Scientist: The target is a 4'-phosphopantetheinyl transferase domain-containing protein from Enterobacterales.

Target sequence: MLLRYVLTKHEGYQDPHFPYLHYNQYGKPAVMGMMGGFNISHAGVWAVCAYNPLGDIGVDIEKRVPIDIHDYKEVLTTDEFSALMQNNNNVDFFRLWSLKEAIIKADGRGFYLSPITFNLPYPLVNGVGIKVAGKCWHLYSQEIEEEYVLAAASASYKTTVFFLPSDVL

Starting minibinder: GEIYSISFNNDGSVDDNDDDFDPDRRRIYLAPARALESSEDDRRDLRLLKRSKAESPMGQLRARLNQ

Co-folded model of the target and the binder:
Amino acid sequence: MLLRYVLTKHEGYQDPHFPYLHYNQYGKPAVMGMMGGFNISHAGVWAVCAYNPLGDIGVDIEKRVPIDIHDYKEVLTTDEFSALMQNNNNVDFFRLWSLKEAIIKADGRGFYLSPITFNLPYPLVNGVGIKVAGKCWHLYSQEIEEEYVLAAASASYKTTVFFLPSDVL
Amino acid sequence: GEIYSISFNNDGSVDDNDDDFDPDRRRIYLAPARALESSEDDRRDLRLLKRSKAESPMGQLRARLNQ
Repeated sequence: MLLRYVLTKHEGYQDPHFPYLHYNQYGKPAVMGMMGGFNISHAGVWAVCAYNPLGDIGVDIEKRVPIDIHDYKEVLTTDEFSALMQNNNNVDFFRLWSLKEAIIKADGRGFYLSPITFNLPYPLVNGVGIKVAGKCWHLYSQEIEEEYVLAAASASYKTTVFFLPSDVL
Repeated sequence: GEIYSISFNNDGSVDDNDDDFDPDRRRIYLAPARALESSEDDRRDLRLLKRSKAESPMGQLRARLNQ
């Protein structure tokens, strides 16, 4: 159980059962009494749990598929759409998409934080901080095994990625 | 099985000086999704992950576009 593994490791969770989840008014899951923040995502063969020791975190993993960027205009700012049109590569679309998801999930308001109300700085490079809704989020994204893009947003700015074998859980 | 990890500096370059306890370091755990199919608690985990994806703003847009 991935969430339990992470809570045991970082929060001293010792209950053998699945943690009791509660949800904020916007639907973000949480566990009562945690010192840090967590967030979860899933795509294809990967389940993901991200942990931040000193506050909120958002994470997203996406399996890249062929897309038409014109279908996604309602979640892109004009500047983002223009930048993607000039560089038109599938990896950059999925990096931008996954980073927007990670920021929205880190914020925790879901849909009430519209993806067009903030502009991701282009070019999409790691280590950029962006202010959204009064908070600074340090952004991370990486291709995983060529077919996936992983993104995270949090006030913490260094990143370790762990690959867990099946028998650890 | 062996846990493999990579640590990164802020700029995305590899950080050879990973500190085991660093409060400025987020930690991201990837596990095979099929490892979450064997017990009721694991299936609960997987259902939560799938729900979280579908209910996000970007996930809802993708569902409208049949992606």

All structures and binding effects here are model predictions, not experimental findings.

Binder Tyr4 and Arg27 rest against target Phe163 and Phe162, respectively. Could you check whether p.Tyr4Phe/p.Arg27Leu gives the target a stronger partner?

Colleague: No, an equivalent one is predicted, so the starting design remains the parent. Both positions keep their backbone hydrogen bonds, which may matter more than their side chains, and Leu27 adds contact with target His10.

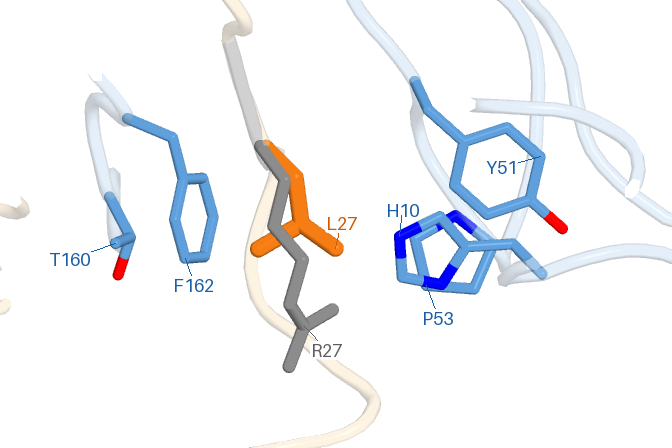
Binder p.Arg27Leu, with the old side chain gray, the new one orange, and target residues including His10, Tyr51 and Phe162 blue. Only one of the repeated predictions is pictured each time, with dashes for its possible hydrogen bonds; the text counts only contacts that most of the models share.

Scientist: Binder Arg26 hydrogen-bonds to target His138, Ser154 and Thr159, while Ala31 touches target Leu2. How does p.Arg26Gln/p.Ala31Ile change affinity?

Colleague: It probably leaves predicted affinity unchanged. Glutamine preserves much of that polar network, and isoleucine reaches target Leu164, Pro165 and Leu169 without evident benefit.

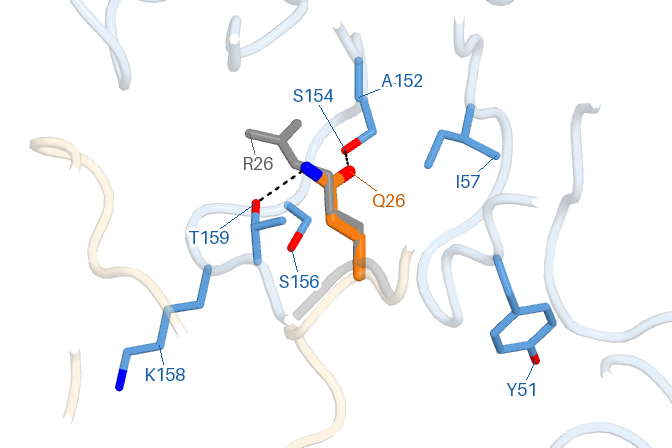
Binder p.Arg26Gln beside target Ile57, Ser154 and Thr159.

Scientist: Good or bad for binding: p.Arg26Val, at that same hydrogen-bonding arginine?

Colleague: Neither, in the model. Valine gives up the side-chain hydrogen bonds but still touches target Ile57 and pairs with the backbone of Lys158 and Thr160, which apparently suffices.

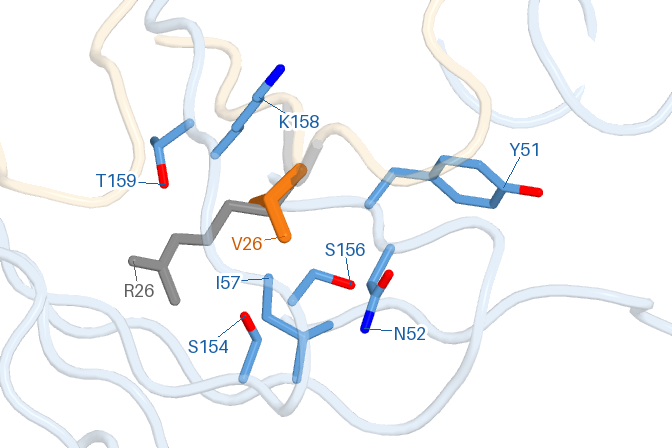
Binder p.Arg26Val beside target Asn52, Ile57 and Thr159.

Scientist: Binder Asp24, in a loop, contacts target Tyr157 and Lys158. Asp45, in the first helix, hydrogen-bonds to the backbone of target Leu2. Describe the effect of p.Asp24His/p.Asp45Glu.

Colleague: Predicted affinity rises sharply, and this mutant becomes the parent. His24 adds packing against target Leu54, while Glu45 bonds to the backbone of both Leu2 and Leu3. Its extra methylene may position the carboxylate better at the start of that target helix, though either substitution could contribute.

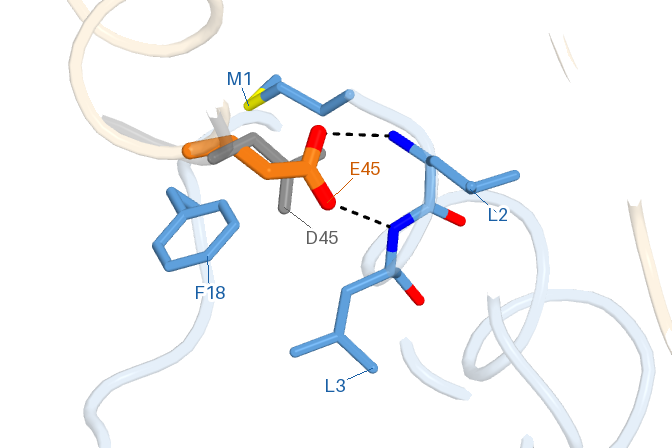
Binder p.Asp45Glu beside target Met1, Leu2, Leu3 and Phe18.

Scientist: Binder Asp41 bonds to the backbone of target Phe18, and Met58 lies against target Val75, Trp97, Lys100 and Glu101. Does p.Asp41Asn/p.Met58Val make a stronger partner?

Colleague: No, a weaker one is predicted. Asn41 lacks that hydrogen bond, and Val58 falls short of target Lys100 and Glu101. Either loss could matter, as could valine's poorer fit with helical structure.

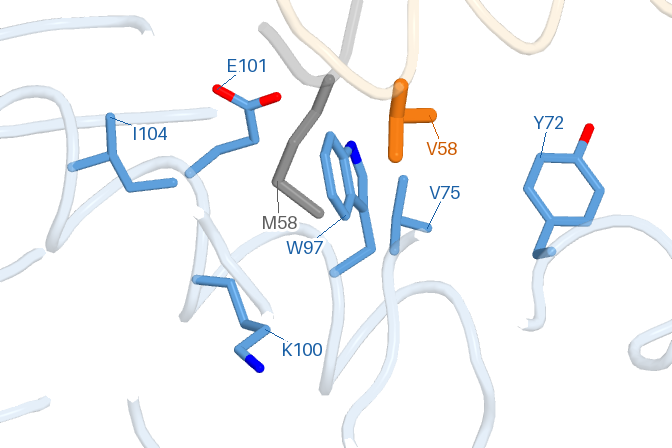
Binder p.Met58Val beside target Val75, Trp97 and Glu101.

Scientist: Binder loop residue Asn10 touches target Tyr157. What does p.Asn10Pro do to affinity?

Colleague: Probably nothing, according to the model. Proline adds a backbone hydrogen bond with target Gly127 and contact with Lys158, but these seem to contribute little.

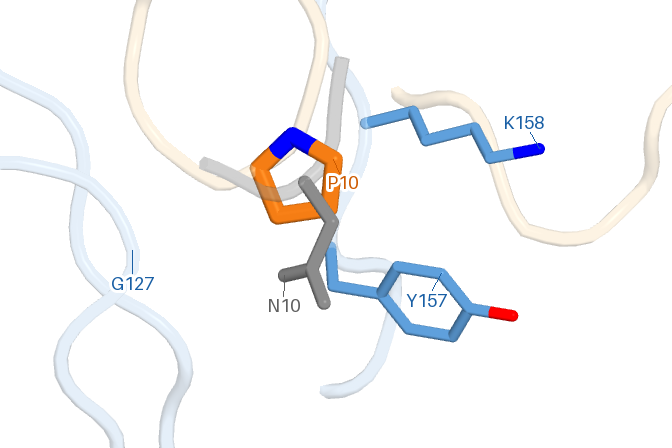
Binder p.Asn10Pro beside target Gly127, Tyr157 and Lys158.

Scientist: Binder Phe8, in the first strand, leans on target Tyr140, while Asn9 has no consistent partner. Is p.Phe8Ser/p.Asn9Tyr good or bad for binding?

Colleague: Bad, by prediction. Ser8 retains the contact and its backbone pairing, and Tyr9 finds no lasting hold. Losing the aromatic surface at position 8 is a plausible but unproven cause.

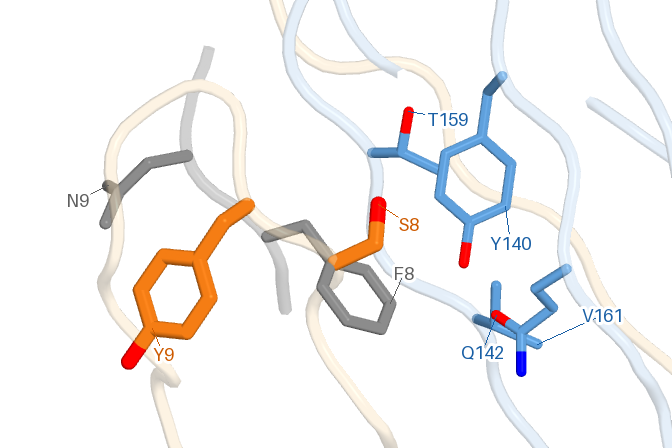
Binder p.Phe8Ser/p.Asn9Tyr with target Tyr140, Thr159 and Val161.

Scientist: Binder Asn10 and Ala31 still touch target Tyr157 and Leu2, respectively. Describe what happens with p.Asn10Pro/p.Ala31Ile.

Colleague: Predicted affinity holds steady. Each recreates the extra contacts it made before, suggesting that touching more of the target is not enough.

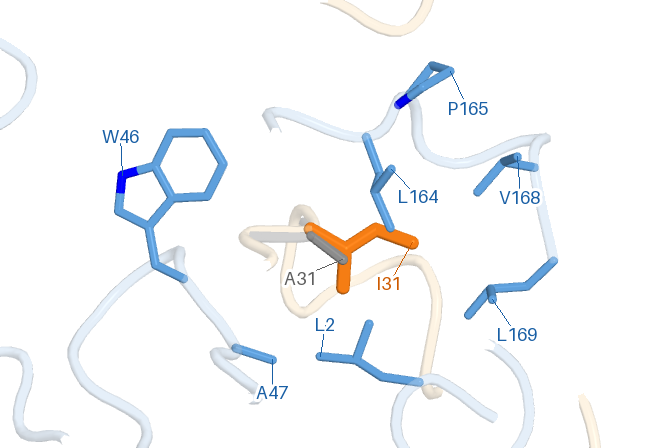
Binder p.Ala31Ile beside target Leu2, Leu164 and Leu169.

Scientist: Binder Glu2 grazes target Phe163 and Pro165, and Ser56 hydrogen-bonds to target Glu101. Could you check whether p.Glu2Ser/p.Ser56Ala binds more strongly than the parent?

Colleague: It is predicted to be equivalent. Ser2 stays peripheral, and Ala56 loses the hydrogen bond. A new one from the backbone of binder Met58 to target Glu101 may compensate.

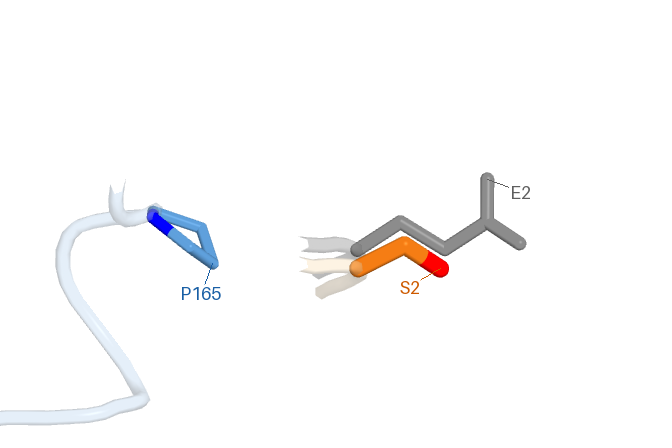
Binder p.Glu2Ser near target Pro165.

Scientist: Binder Tyr4 pairs with target Phe163. Ile28, in the second strand, sits against target Tyr140 and Leu150 and pairs with Thr160 and Phe162. How does p.Tyr4Arg/p.Ile28Pro change affinity?

Colleague: It lowers predicted affinity greatly, and the mutant cannot be placed reliably on the target. Proline has no amide hydrogen and probably disrupts strand pairing, although Arg4 may share the blame.

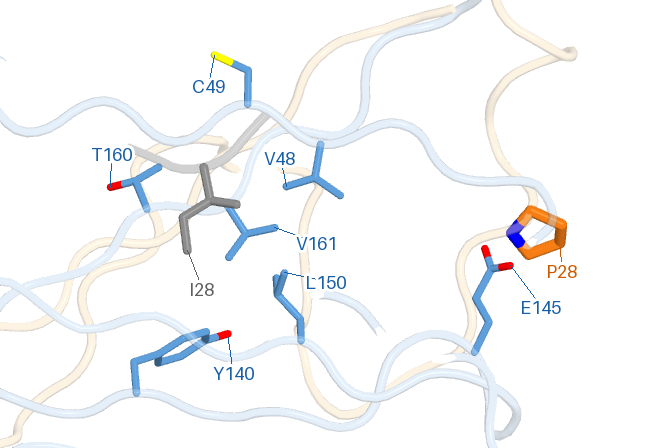
Binder p.Ile28Pro, overlaid on the parent's pose, near target Tyr140, Leu150 and Thr160.

Scientist: Binder His24 touches target Leu54 and Tyr157, and Ile28 has those same neighbours. Good or bad: p.His24Tyr/p.Ile28Arg?

Colleague: Very bad in the prediction, with no trustworthy bound arrangement. Arginine would push a long, charged side chain into a largely hydrophobic site, though an effect of Tyr24 cannot be excluded.

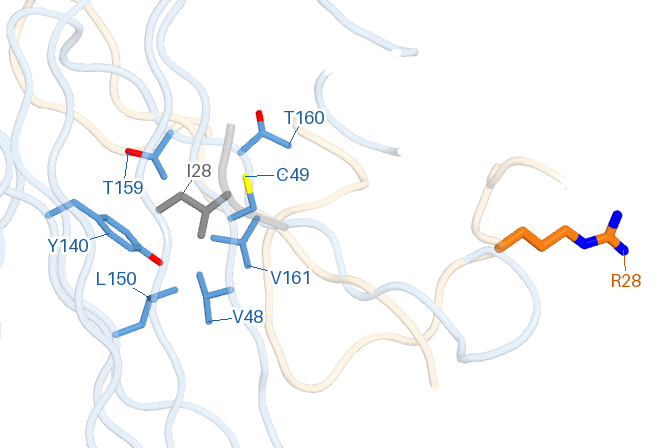
Binder p.Ile28Arg, overlaid on the parent's pose, near target Val48, Tyr140 and Leu150.

Scientist: Binder Ser52, in the first helix, only brushes target Ile40. Does p.Ser52Leu give the target a stronger partner?

Colleague: Yes, a stronger one is predicted, and it becomes the parent. Leucine settles against target Pro29 and Ile40, probably covering nonpolar surface that the small, polar serine leaves open.

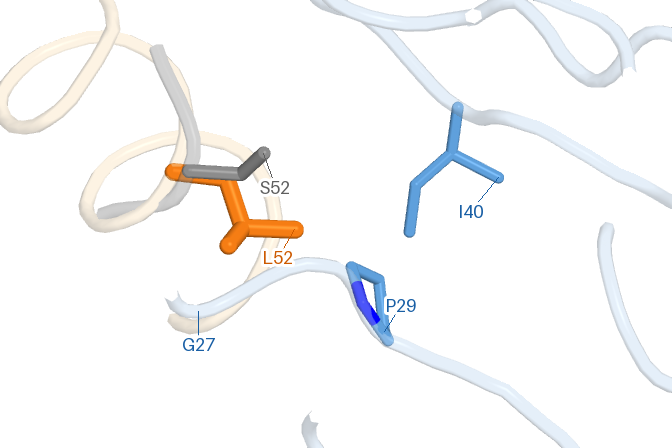
Binder p.Ser52Leu beside target Gly27, Pro29 and Ile40.

Scientist: Binder Arg27 contacts target Tyr51 and Phe162, and Glu45 holds the backbone of target Leu2 and Leu3. How does p.Arg27Gln/p.Glu45Asp affect affinity?

Colleague: Computed affinity drops steeply. Gln27 gains a hydrogen bond to target His10, but Asp45 loses the one to Leu3. Alongside the earlier gain with glutamate, this suggests reach matters at position 45, though neither mutant isolates it.

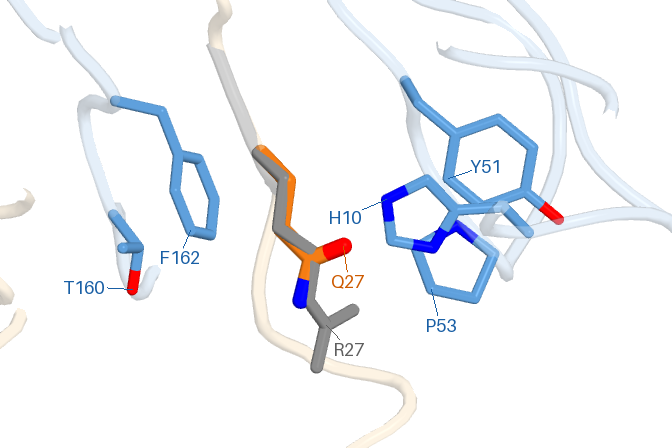
Binder p.Arg27Gln beside target His10, Tyr51 and Phe162.

Scientist: Binder Asn10 now contacts target Gly127 and Tyr157. Pro57, opening the second helix, touches target Glu101 and Phe111. Describe the change with p.Asn10Ala/p.Pro57Phe.

Colleague: Predicted affinity rises, making this the parent. Ala10 keeps the same partners, while Phe57 nestles among target Val75, Trp97, Phe111 and Pro115. Filling that hydrophobic patch is a likely explanation, but the two effects are not separated.

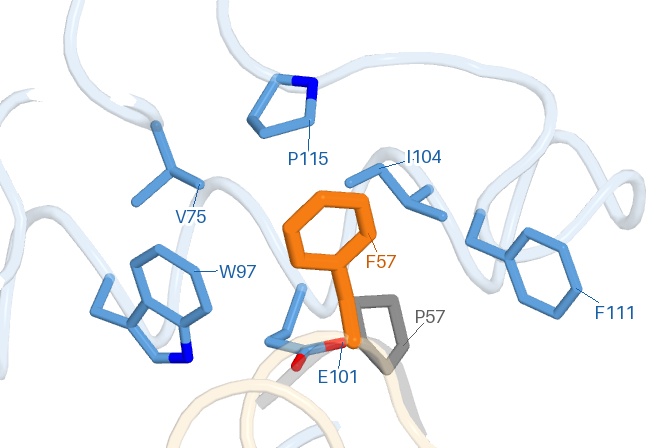
Binder p.Pro57Phe beside target Val75, Trp97, Phe111 and Pro115.

Scientist: Binder Arg26 retains its polar network, while Tyr29 lies along target Tyr5, Val6 and Lys9 and hydrogen-bonds to His10. Good or bad: p.Arg26Thr/p.Tyr29Val?

Colleague: Bad, the model predicts. Thr26 keeps its backbone pairing and a bond to target Ser154, whereas Val29 loses target Tyr5, Lys9 and His10. Since position 26 tolerates glutamine and valine, the missing tyrosine is the likelier cause.

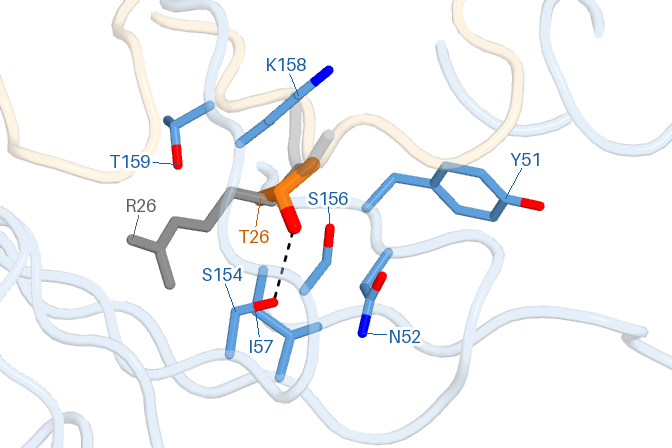
Binder p.Arg26Thr beside target Ile57, Ser154 and Thr159.

Scientist: Binder Ala31 touches target Leu2 and pairs with Ala47. Could you check whether p.Ala31Val makes a stronger partner?

Colleague: No, an equivalent one is expected, so the parent stays. Like isoleucine, valine reaches target Leu164 and Leu169, suggesting there is room for bulk but little reward.

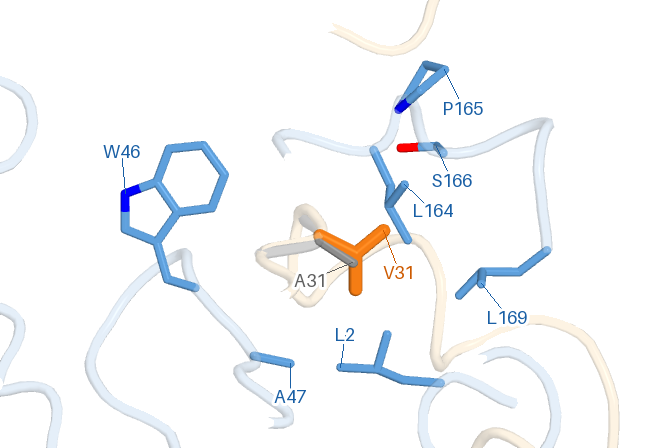
Binder p.Ala31Val beside target Leu2, Leu164 and Leu169.

Scientist: Which design ranks best overall?

Colleague: The one carrying p.Asn10Ala/p.Asp24His/p.Asp45Glu/p.Ser52Leu/p.Pro57Phe. It is predicted to bind far better than the start, with a confidently modelled interface.

Its sequence: GEIYSISFNADGSVDDNDDDFDPHRRRIYLAPARALESSEDDRRELRLLKRLKAESFMGQLRARLNQ

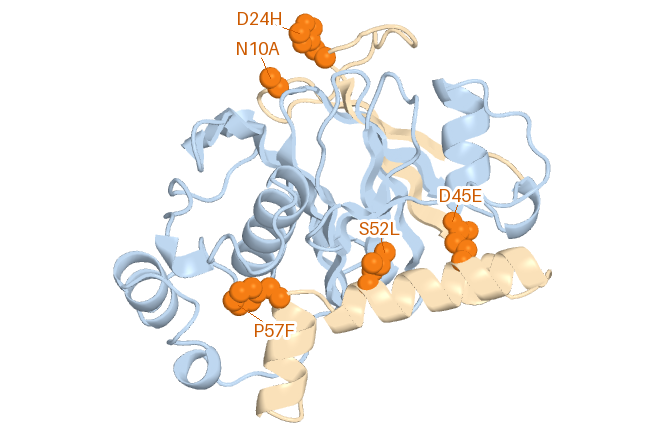
The final complex, with the target pale blue, the binder pale orange and side chains that differ from the start as orange spheres.

Scientist: What does this target want from a binder?

Colleague: The predictions favor strands that pair with the target's backbone and present hydrophobic or aromatic side chains: binder Ile28 against target Tyr140 and Leu150, and probably binder Phe8 and Tyr29. In the binder's helices, they favor leucine at 52 against target Ile40. With less certainty, because the substitutions come in pairs, they also favor glutamate at 45 to reach the target's N-terminal backbone, Phe57 and Met58 around target Trp97, and His24 in the binder's loop.

Binder positions 10, 26 and 31 accept several side chains. The predictions argue against proline or charge at 28, and against shortening the side chains at 8, 29, 45 and 58.